# Side-chain changes in a nanobody designed against a DUF3617 family protein

A phenylalanine on one strand of the target, a DUF3617 family protein from Rhodobacterales, formed the meeting point of two loops of the starting nanobody. All structures and outcomes described here were computed predictions, and none was checked by experiment.

Target sequence: MRRTMSCLLMCLLASPAFAGPFDGRWELDPASCGAVYSEARVAIADDRIGFVESACRLTNPTAIRGMDSAVLYDMECSGEGMMECSGEGMTWSERILLARDGEAGLLIYSRGFASRRQRCPES

Starting nanobody: QLQLVESGGGLVQAGGSMRLSCAASRNIIGFVVGWHRQAPGKQRELVAKILYDQTKYADSVKGRFTISRDNTKNTVYLQMNSLKVEDTAVYYCAAYLHSLAQTYWGQGTQVTVSS

Modelled complex:
Amino acid sequence: MRRTMSCLLMCLLASPAFAGPFDGRWELDPASCGAVYSEARVAIADDRIGFVESACRLTNPTAIRGMDSAVLYDMECSGEGMMECSGEGMTWSERILLARDGEAGLLIYSRGFASRRQRCPES
Amino acid sequence: QLQLVESGGGLVQAGGSMRLSCAASRNIIGFVVGWHRQAPGKQRELVAKILYDQTKYADSVKGRFTISRDNTKNTVYLQMNSLKVEDTAVYYCAAYLHSLAQTYWGQGTQVTVSS
């Protein structure tokens, strides 16, 4: 009887590298990491960043001299925006600065506002 | 960190017009800014929202209400025309920036439409 654990183990070992410096699931409060809905959730995988009501593509990464943990991106987004929406989502472009704050921290800056997220443990 | 102050509410007769203002304490370019309302005994509902020059409206106000913004004054407006008694509610301004993931609410302004 062939063990399916070997196939499953190879799939787990062959999982895409978590190569991007900002890849992860990020929450304002770690207690929310398991919640179905979280307003402050940020999910990053490669060139994609997701917020609770919007999804964006990250392009044109720009390194910042003297700030090795930070990258400036162009961001192209679509989504609803906050409160209940009565129609199709909106589209927009903006710039976003992402920076690591240690292993567990993510700093987000856009349009004069900043916030910090903590990395969710893997489940 | 961001304060929102509504003004312009009050008493108006059905069929009349009223303009609400939402003044922000800081630049709100890039925020989704919305007007919500809550009538007695009802859940709060979105009335209109604006992001840059994109606007969306609840079906119940479409054609009667207009949301607009003046970025030089950090202010968003709700022009309400052809008012109905069912438009009676407390109207709240809210602002949301996705990358901040936080919604800022004003304290609300009462709109009362009398027959």
């Amino acid at each position: 009887m062939r063990r399916t654990m070997s196939c499953l183990l190879m799939c787990l070992l062959a999982s895409p590298a978590f190569a991007g410096p900002f890849d992860g699931r990020w929450e304002l409060d770690p207690a929310s990491c398991g919640a179905v809905y979280s307003e402050a959730r940020v999910a990053i995988a490669d060139d994609r960043i997701g917020f609770v009501e919007s999804a964006c593509r990250l392009t044109n990464p720009t390194a910042i001299r003297g700030m090795d943990s930070a990258v400036l991106y162009d961001m192209e987004c679509s989504g609803e925006g906050m409160m209940e929406c009565s129609g199709e989502g909106m589209t927009w472009s903006e710039r976003i600065l992402l920076a690591r704050d240690g292993e567990a921290g993510l700093l987000i800056y856009s349009r004069g506002f900043a916030s910090r997220r903590q990395r969710c443990p893997e489940s | 960190q961001l304060q929102l102050v509504e003004s312009g509410g009050g008493l108006v007769q059905a069929g009349g017009s009223m303009r609400l203002s939402c003044a922000a304490s800081r630049n709100i370019i890039g925020f989704v800014v919305g007007w919500h309302r809550q009538a007695p005994g009802k859940q709060r509902e979105l009335v209109a929202k604006i992001l840059y020059d994109q606007t969306k409206y609840a079906d119940s106000v479409k054609g009667r209400f207009t949301i607009s913004r003046d970025n030089t004054k950090n202010t968003v407006y709700l022009q309400m025309n052809s008012l109905k008694v069912e438009d009676t509610a407390v109207y709240y301004c809210a602002a949301y920036l996705h990358s901040l993931a936080q919604t800022y609410w004003g304290q609300g302004t009462q709109v009362t439409v009398s027959s």

Residues are numbered sequentially along each chain, without an antibody numbering scheme. The phenylalanine, target F113, was surrounded by binder R26 and F31 from CDR1 and L97 and L100 from CDR3. CDR2 lay against target M90 and W92, while CDR3 also reached target F51 and hydrogen-bonded to target E39 and R117. Each mutant was made from the best design so far and compared with it.

## V32N

The change V32N, in CDR1, was predicted to be advantageous. Valine had rested against target G81 and M82, whereas asparagine only grazed these residues, E80 and M90. Elsewhere, binder K56 gained a hydrogen bond to the backbone of target E88, binder H98 gained one to target S54, and binder S99 reached target I108. The benefit may therefore have come from a small resettling of the loops. N32 was carried forward.

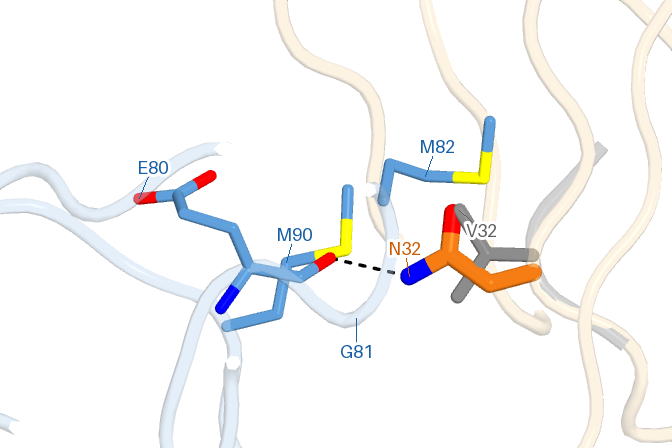
V32N beside target E80, G81, M82 and M90, with the old side chain in gray, the new one in orange and target residues in blue. Each close-up shows one of several predicted models, with close polar atoms joined by dashes; only those that persist from model to model count as bonds in the text.

## N32V/S99P

The mutant N32V/S99P came out behind in the prediction. The restored valine touched target M82. In CDR3, S99 had hydrogen-bonded to the backbone of target S110 and F113 and, through its own backbone, to S115. Proline, which has neither a hydroxyl nor an amide hydrogen, merely leaned on target I96 and S110. Losing those bonds probably mattered, although the reversal at position 32 could also account for the result.

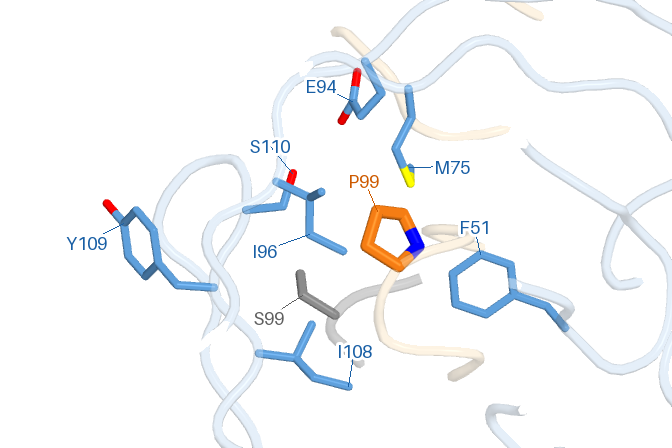
S99P among target F51, I96, I108 and S110.

## L51V/K56Y

With L51V/K56Y, both in CDR2, the modelled interface deteriorated sharply. Binder L51 had covered target M90 and W92, and binder K56 had touched target M90 and bonded to the backbone of E88. The mutant could not be placed reliably, so its contacts were unknown. A shorter side chain at 51 or a rigid ring at 56 may have spoiled the fit around the methionine.

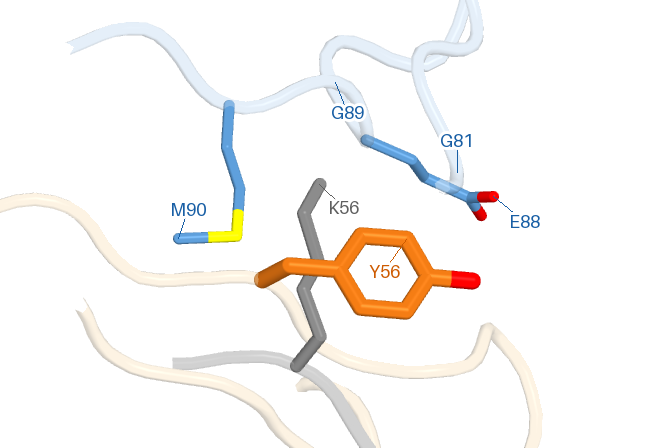
K56Y near target G81, E88, G89 and M90.

## A94F/S99H

The CDR3 pair A94F/S99H scored below the best design so far. Binder A94 had brushed target M82, and phenylalanine found no lasting partner. Histidine at 99 kept the hydrogen bonds to target S110, F113 and S115 and added one to R117, but the backbone bond from binder T103 to target E39 disappeared. An extra bond at one position thus did not ensure a better interface overall.

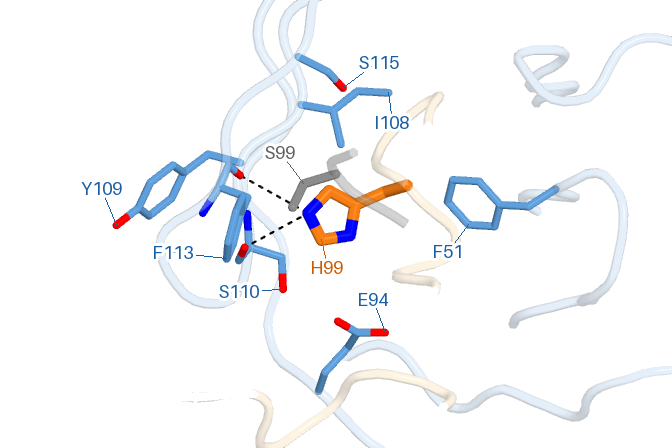
S99H with target F51, I108, S110, F113 and S115.

## T103Y

On its own, T103Y was predicted to be severely damaging. This CDR3 threonine had held target E39 through both side chain and backbone. Tyrosine instead lay against target M82 and M83 and bonded to their backbone, while binder S99 lost contacts with target I108, Y109 and S110. A new salt bridge from binder K49 to target E84 did not compensate. A small hydrogen-bond donor beside the E39 carboxylate appeared to help hold CDR3 in place.

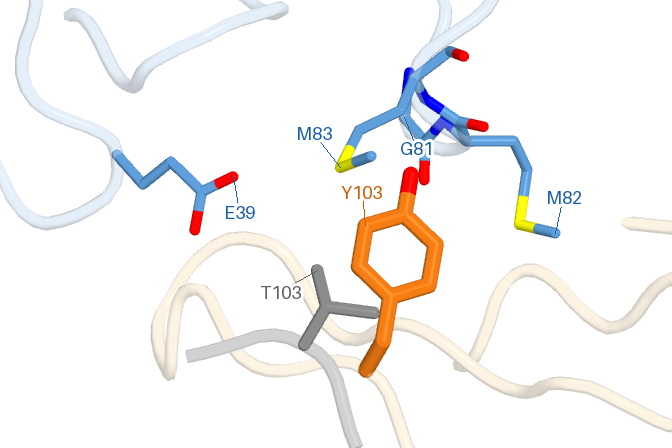
T103Y with target E39, G81, M82 and M83.

## Y52R/A101M

Y52R/A101M fell far behind in the prediction. In CDR2, Y52 had lain against target W92 and hydrogen-bonded to R111, and in CDR3, A101 had touched target L28. No dependable arrangement of the complex emerged. Charge repulsion from target R111 and crowding by the long methionine were both plausible causes.

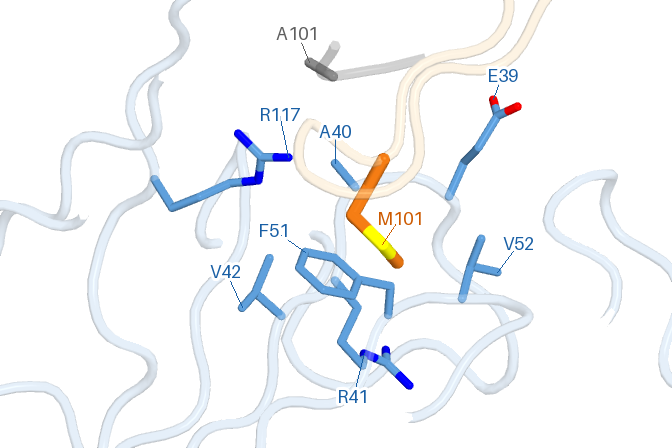
A101M, with the mutant laid onto the earlier design's pose, near target E39, A40, F51 and R117.

## I29L/L51T

The modelled interface deteriorated greatly with I29L/L51T. Binder I29, in CDR1, had made only glancing contact with target R111, whereas binder L51 had sat on target M90 and W92. The mutant's position on the target was uncertain. As with valine earlier, a short, branched residue at 51 may have covered this nonpolar patch poorly, though neither was tried alone.

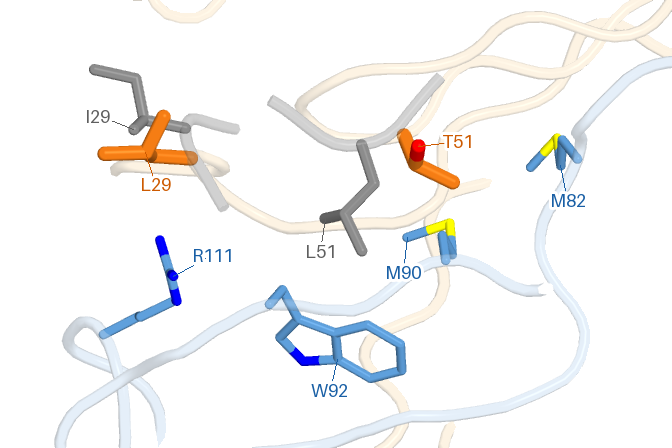
L51T and I29L with target M82, M90, W92 and R111.

## G34L

The single change G34L, at the end of CDR1, was predicted to be damaging. Glycine had been just within reach of target M82, and leucine made no persistent contact with the target. The added bulk brought nothing to the interface, but the contacts did not explain the decline.

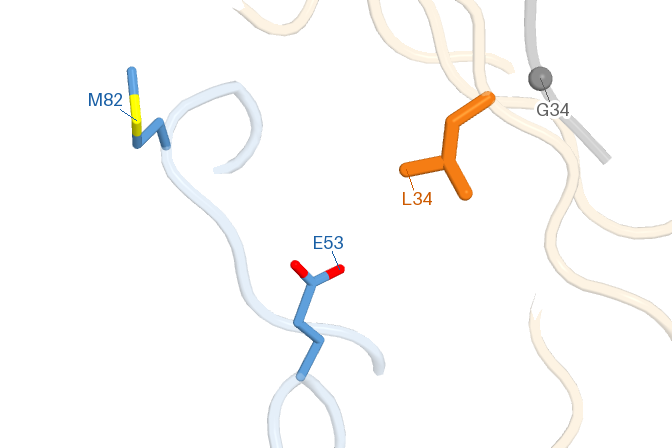
G34L near target E53 and M82.

## Y52Q/S99G

Y52Q/S99G scored far below the best design so far. Glutamine at 52 only skimmed target W92 and S93 and lacked the tyrosine's bond to R111. Glycine at 99 gave up the serine's bonds to target S110, F113 and S115, and binder T103 lost its backbone bond to target E39. Removing an aromatic surface from one loop and adding flexibility to another probably loosened both.

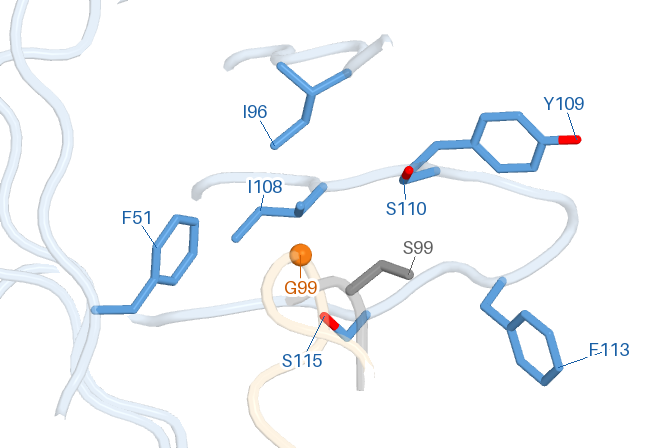
S99G beside target I108, Y109, S110, F113 and S115.

## H98F/A101G

The mutant H98F/A101G, with both changes in CDR3, came out ahead in the prediction. Phenylalanine kept the histidine's contacts with target F51 and M75, lost those with S54 and W92, and reached E94, I96, I108 and S110, while its backbone bonded to R117. Glycine at 101 traded the alanine's contact with target L28 for light touches on L28, E39, A40 and R117.

New hydrogen bonds joined binder Y52 to target E94, binder Y96 to the backbone of target E39, and the backbones of binder S99 and target S115. The ring may have suited its largely nonpolar surroundings, or glycine may have let the loop settle closer. Both changes were carried forward.

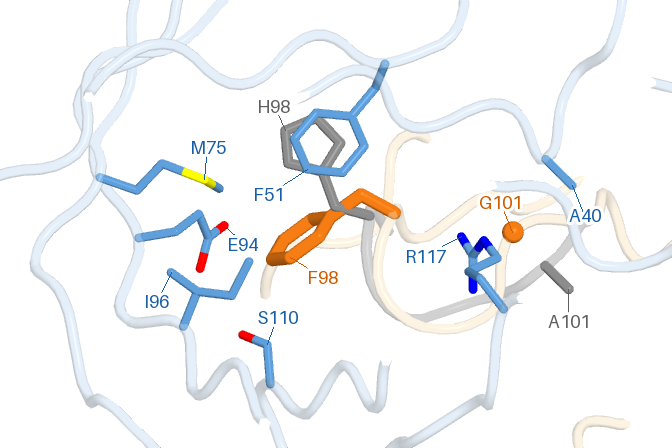
H98F and A101G with target A40, F51, M75, I96 and R117.

## R26L/T103N

R26L/T103N was predicted to be damaging. Binder R26 had lain along target F113 and bonded to the backbone of G112, whereas leucine scarcely reached F113. Asparagine at 103 preserved both bonds to target E39, making the lost arginine the likelier cause. Either change, however, could have cost binder F98 and S99 their contacts with target I108 and Y109, respectively.

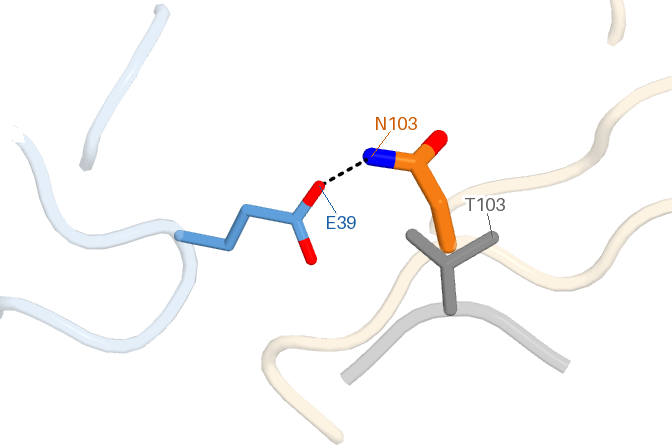
T103N beside target E39.

## F31I/L100F

With F31I/L100F, the modelled interface deteriorated markedly. Both new residues still touched target F113, and binder F100 added contacts with target A114, S115 and R117. The nanobody shifted, however, and its Y52 lost target W92, E94 and R111. Reshaping the cluster around F113 seemed to gain local contact at the expense of CDR2.

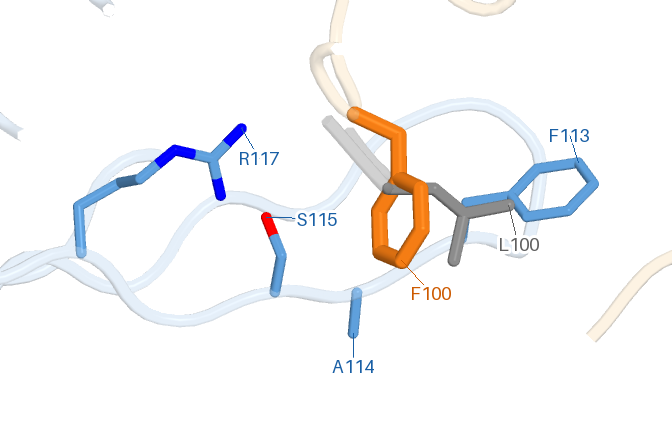
L100F with target F113, A114, S115 and R117.

## Y57W/G101S

Y57W/G101S came out far behind in the prediction. Binder Y57, in CDR2, had made no regular contact with the target, while binder G101 had lain close to target L28, E39, A40 and R117. The mutant had no credible placement. Serine may have crowded the loop, or tryptophan may have disturbed the nanobody itself.

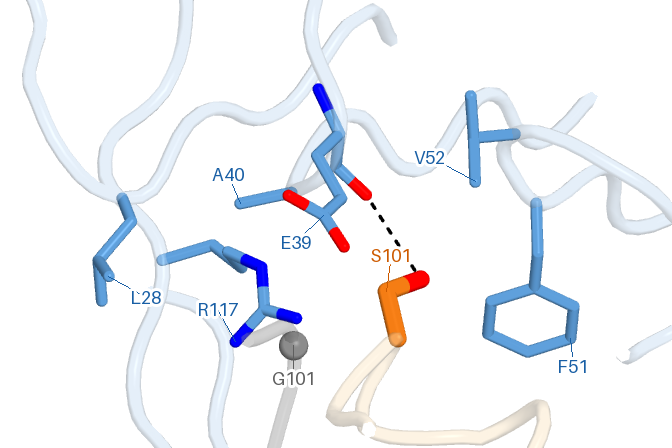
G101S among target L28, E39, A40 and R117.

## Q54N/G101K

The pair Q54N/G101K was predicted to be highly damaging. In CDR2, Q54 had touched target M90 and bonded to the backbone of T91. Asparagine may have been too short for that bond, and lysine at 101 would have put a long, positive side chain near target R117. Without a trustworthy model of the complex, both explanations remained conjecture.

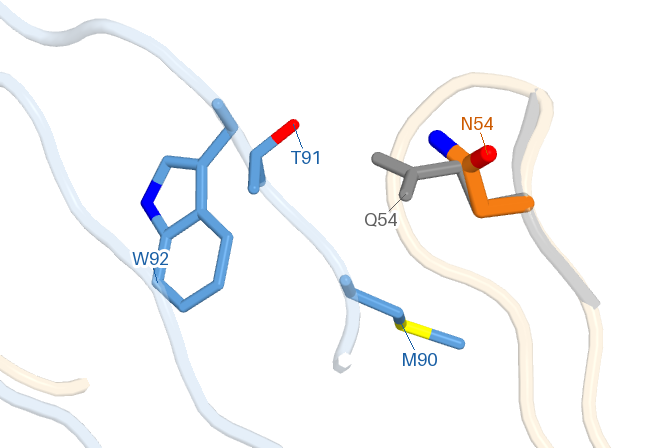
Q54N, with the mutant laid onto the earlier design's pose, beside target M90, T91 and W92.

## Q54H/S99W

Q54H/S99W scored far below the best design so far. Histidine at 54 touched target M83 and M90 but lacked the bond to T91. Tryptophan at 99 spread over target F51, I96 and I108 and bonded to E94 and R117, replacing the serine's bonds to S110, F113 and S115. The nanobody moved, and its Y52 lost hydrogen bonds to target E94 and R111. The large ring may have fitted only by displacing the binder.

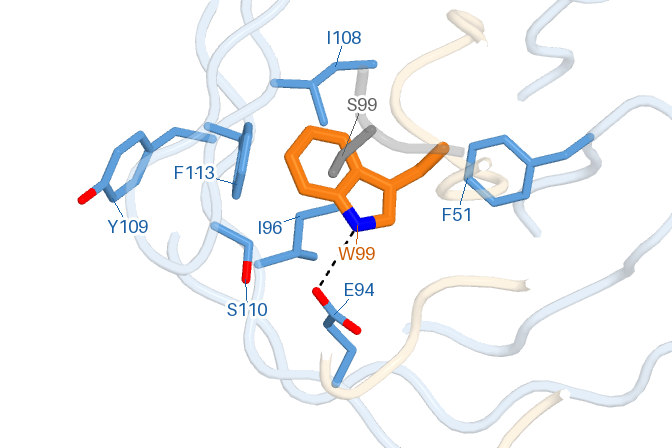
S99W, with the old binder laid onto the new pose, among target F51, E94, I96, I108 and F113.

## G30E

The modelled interface deteriorated steeply with G30E, in CDR1. Glycine had lightly touched target E94 and R111, and glutamate settled against R111. Despite this pairing of opposite charges, binder R26 lost its bond to target G112, and CDR3 lost contacts with target I108 and Y109. The position may have had little room for a side chain, or target E94 may have repelled the new charge.

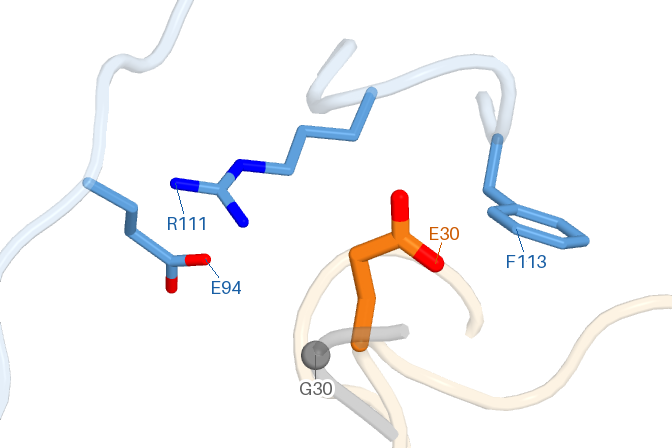
G30E with target E94, R111 and F113.

## Y96H/G101A

The CDR3 mutant Y96H/G101A fell far behind in the prediction. Tyrosine had bonded to the backbone of target E39 and touched V52, whereas the shorter histidine only grazed E39 and M82. Alanine at 101 made the same faint contacts as glycine, but binder F98 exchanged target I96, I108 and S110 for W92. Earlier designs had accommodated alanine, which pointed toward the lost tyrosine without excluding an effect of the methyl group.

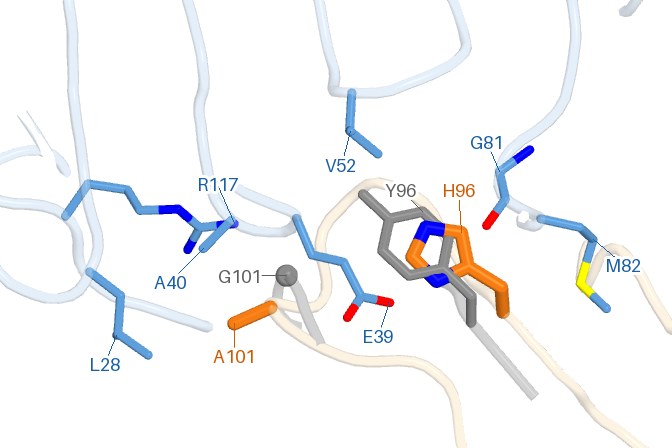
G101A and Y96H with target L28, E39, V52, M82 and R117.

## L51F/F98H

L51F/F98H scored above the best design so far. Phenylalanine at binder position 51 retained target M90 and W92 and extended to E80. The restored histidine at 98 touched target F51, W92 and E94, kept the backbone bond to R117, and hydrogen-bonded to S54 and E94, as a phenyl ring cannot. Binder S99 gained a bond to target R117, although binder Y52 and Q54 lost theirs to target E94 and T91. Broader aromatic cover at 51, satisfied polar groups around 98, or both could explain the gain. The two changes were kept.

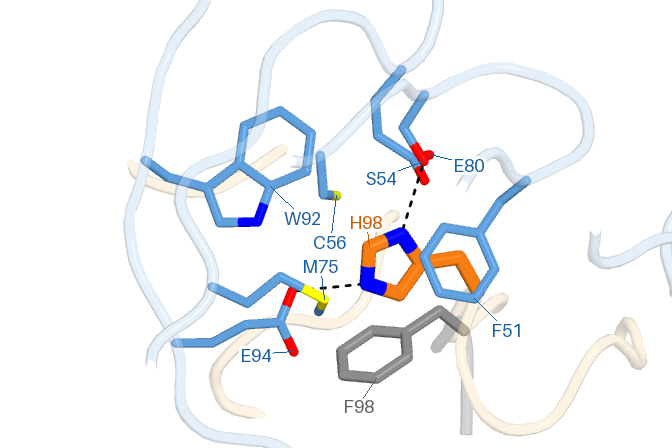
F98H with target F51, S54, M75, W92 and E94.

## Q54W/L100M

Q54W/L100M was predicted to be strongly damaging. Each position kept its partner, target M90 for 54 and target F113 for 100. The nanobody nevertheless shifted, so that its H98 lost target S54 and W92 and its S99 lost the bond to target R117. The cost apparently arose away from the changed side chains.

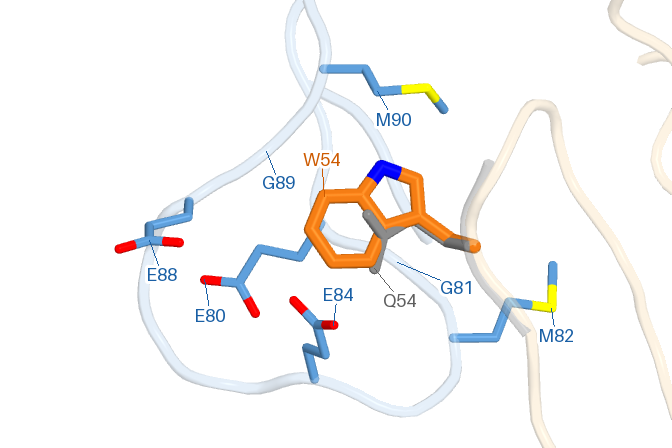
Q54W, with the old binder laid onto the new pose, near target M82, E88, G89 and M90.

## V32N/L51F/A101G and the preferences of the site

The best design overall came from the L51F/F98H mutant. It differed from the start by V32N/L51F/A101G, scored far above it, and had a confidently predicted interface.

Final nanobody: QLQLVESGGGLVQAGGSMRLSCAASRNIIGFNVGWHRQAPGKQRELVAKIFYDQTKYADSVKGRFTISRDNTKNTVYLQMNSLKVEDTAVYYCAAYLHSLGQTYWGQGTQVTVSS

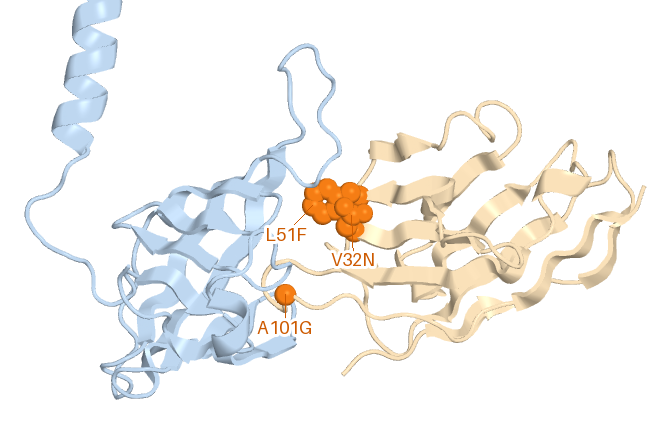
The whole final complex, with the target in pale blue, the binder in pale orange and the side chains that differ from the start as orange spheres.

The predictions favored a CDR3 held largely by hydrogen bonds. Binder H98 offered a polar ring to target F51, W92, S54 and E94, the small S99 bonded through its backbone to target S115 and R117, and binder Y96 and T103 held target E39. Glycine was favored at 101, although its contribution was never isolated.

In CDR2, the favored design set aromatic residues at 51 and 52 against target M90 and W92. Around target F113 it retained binder R26, F31, L97 and L100. Asparagine at binder position 32, which finally bonded to the backbone of target E80, was the only change predicted to help on its own.

The clearest things to avoid were glutamate at binder position 30, leucine at 34 and tyrosine at 103, each tried alone. Paired changes also argued, less directly, against shortening 51, replacing Y52 or S99, and enlarging 101. Across the site, the predictions favored side chains that preserved the seating of all three loops over bulkier ones that gained local contact while moving the nanobody.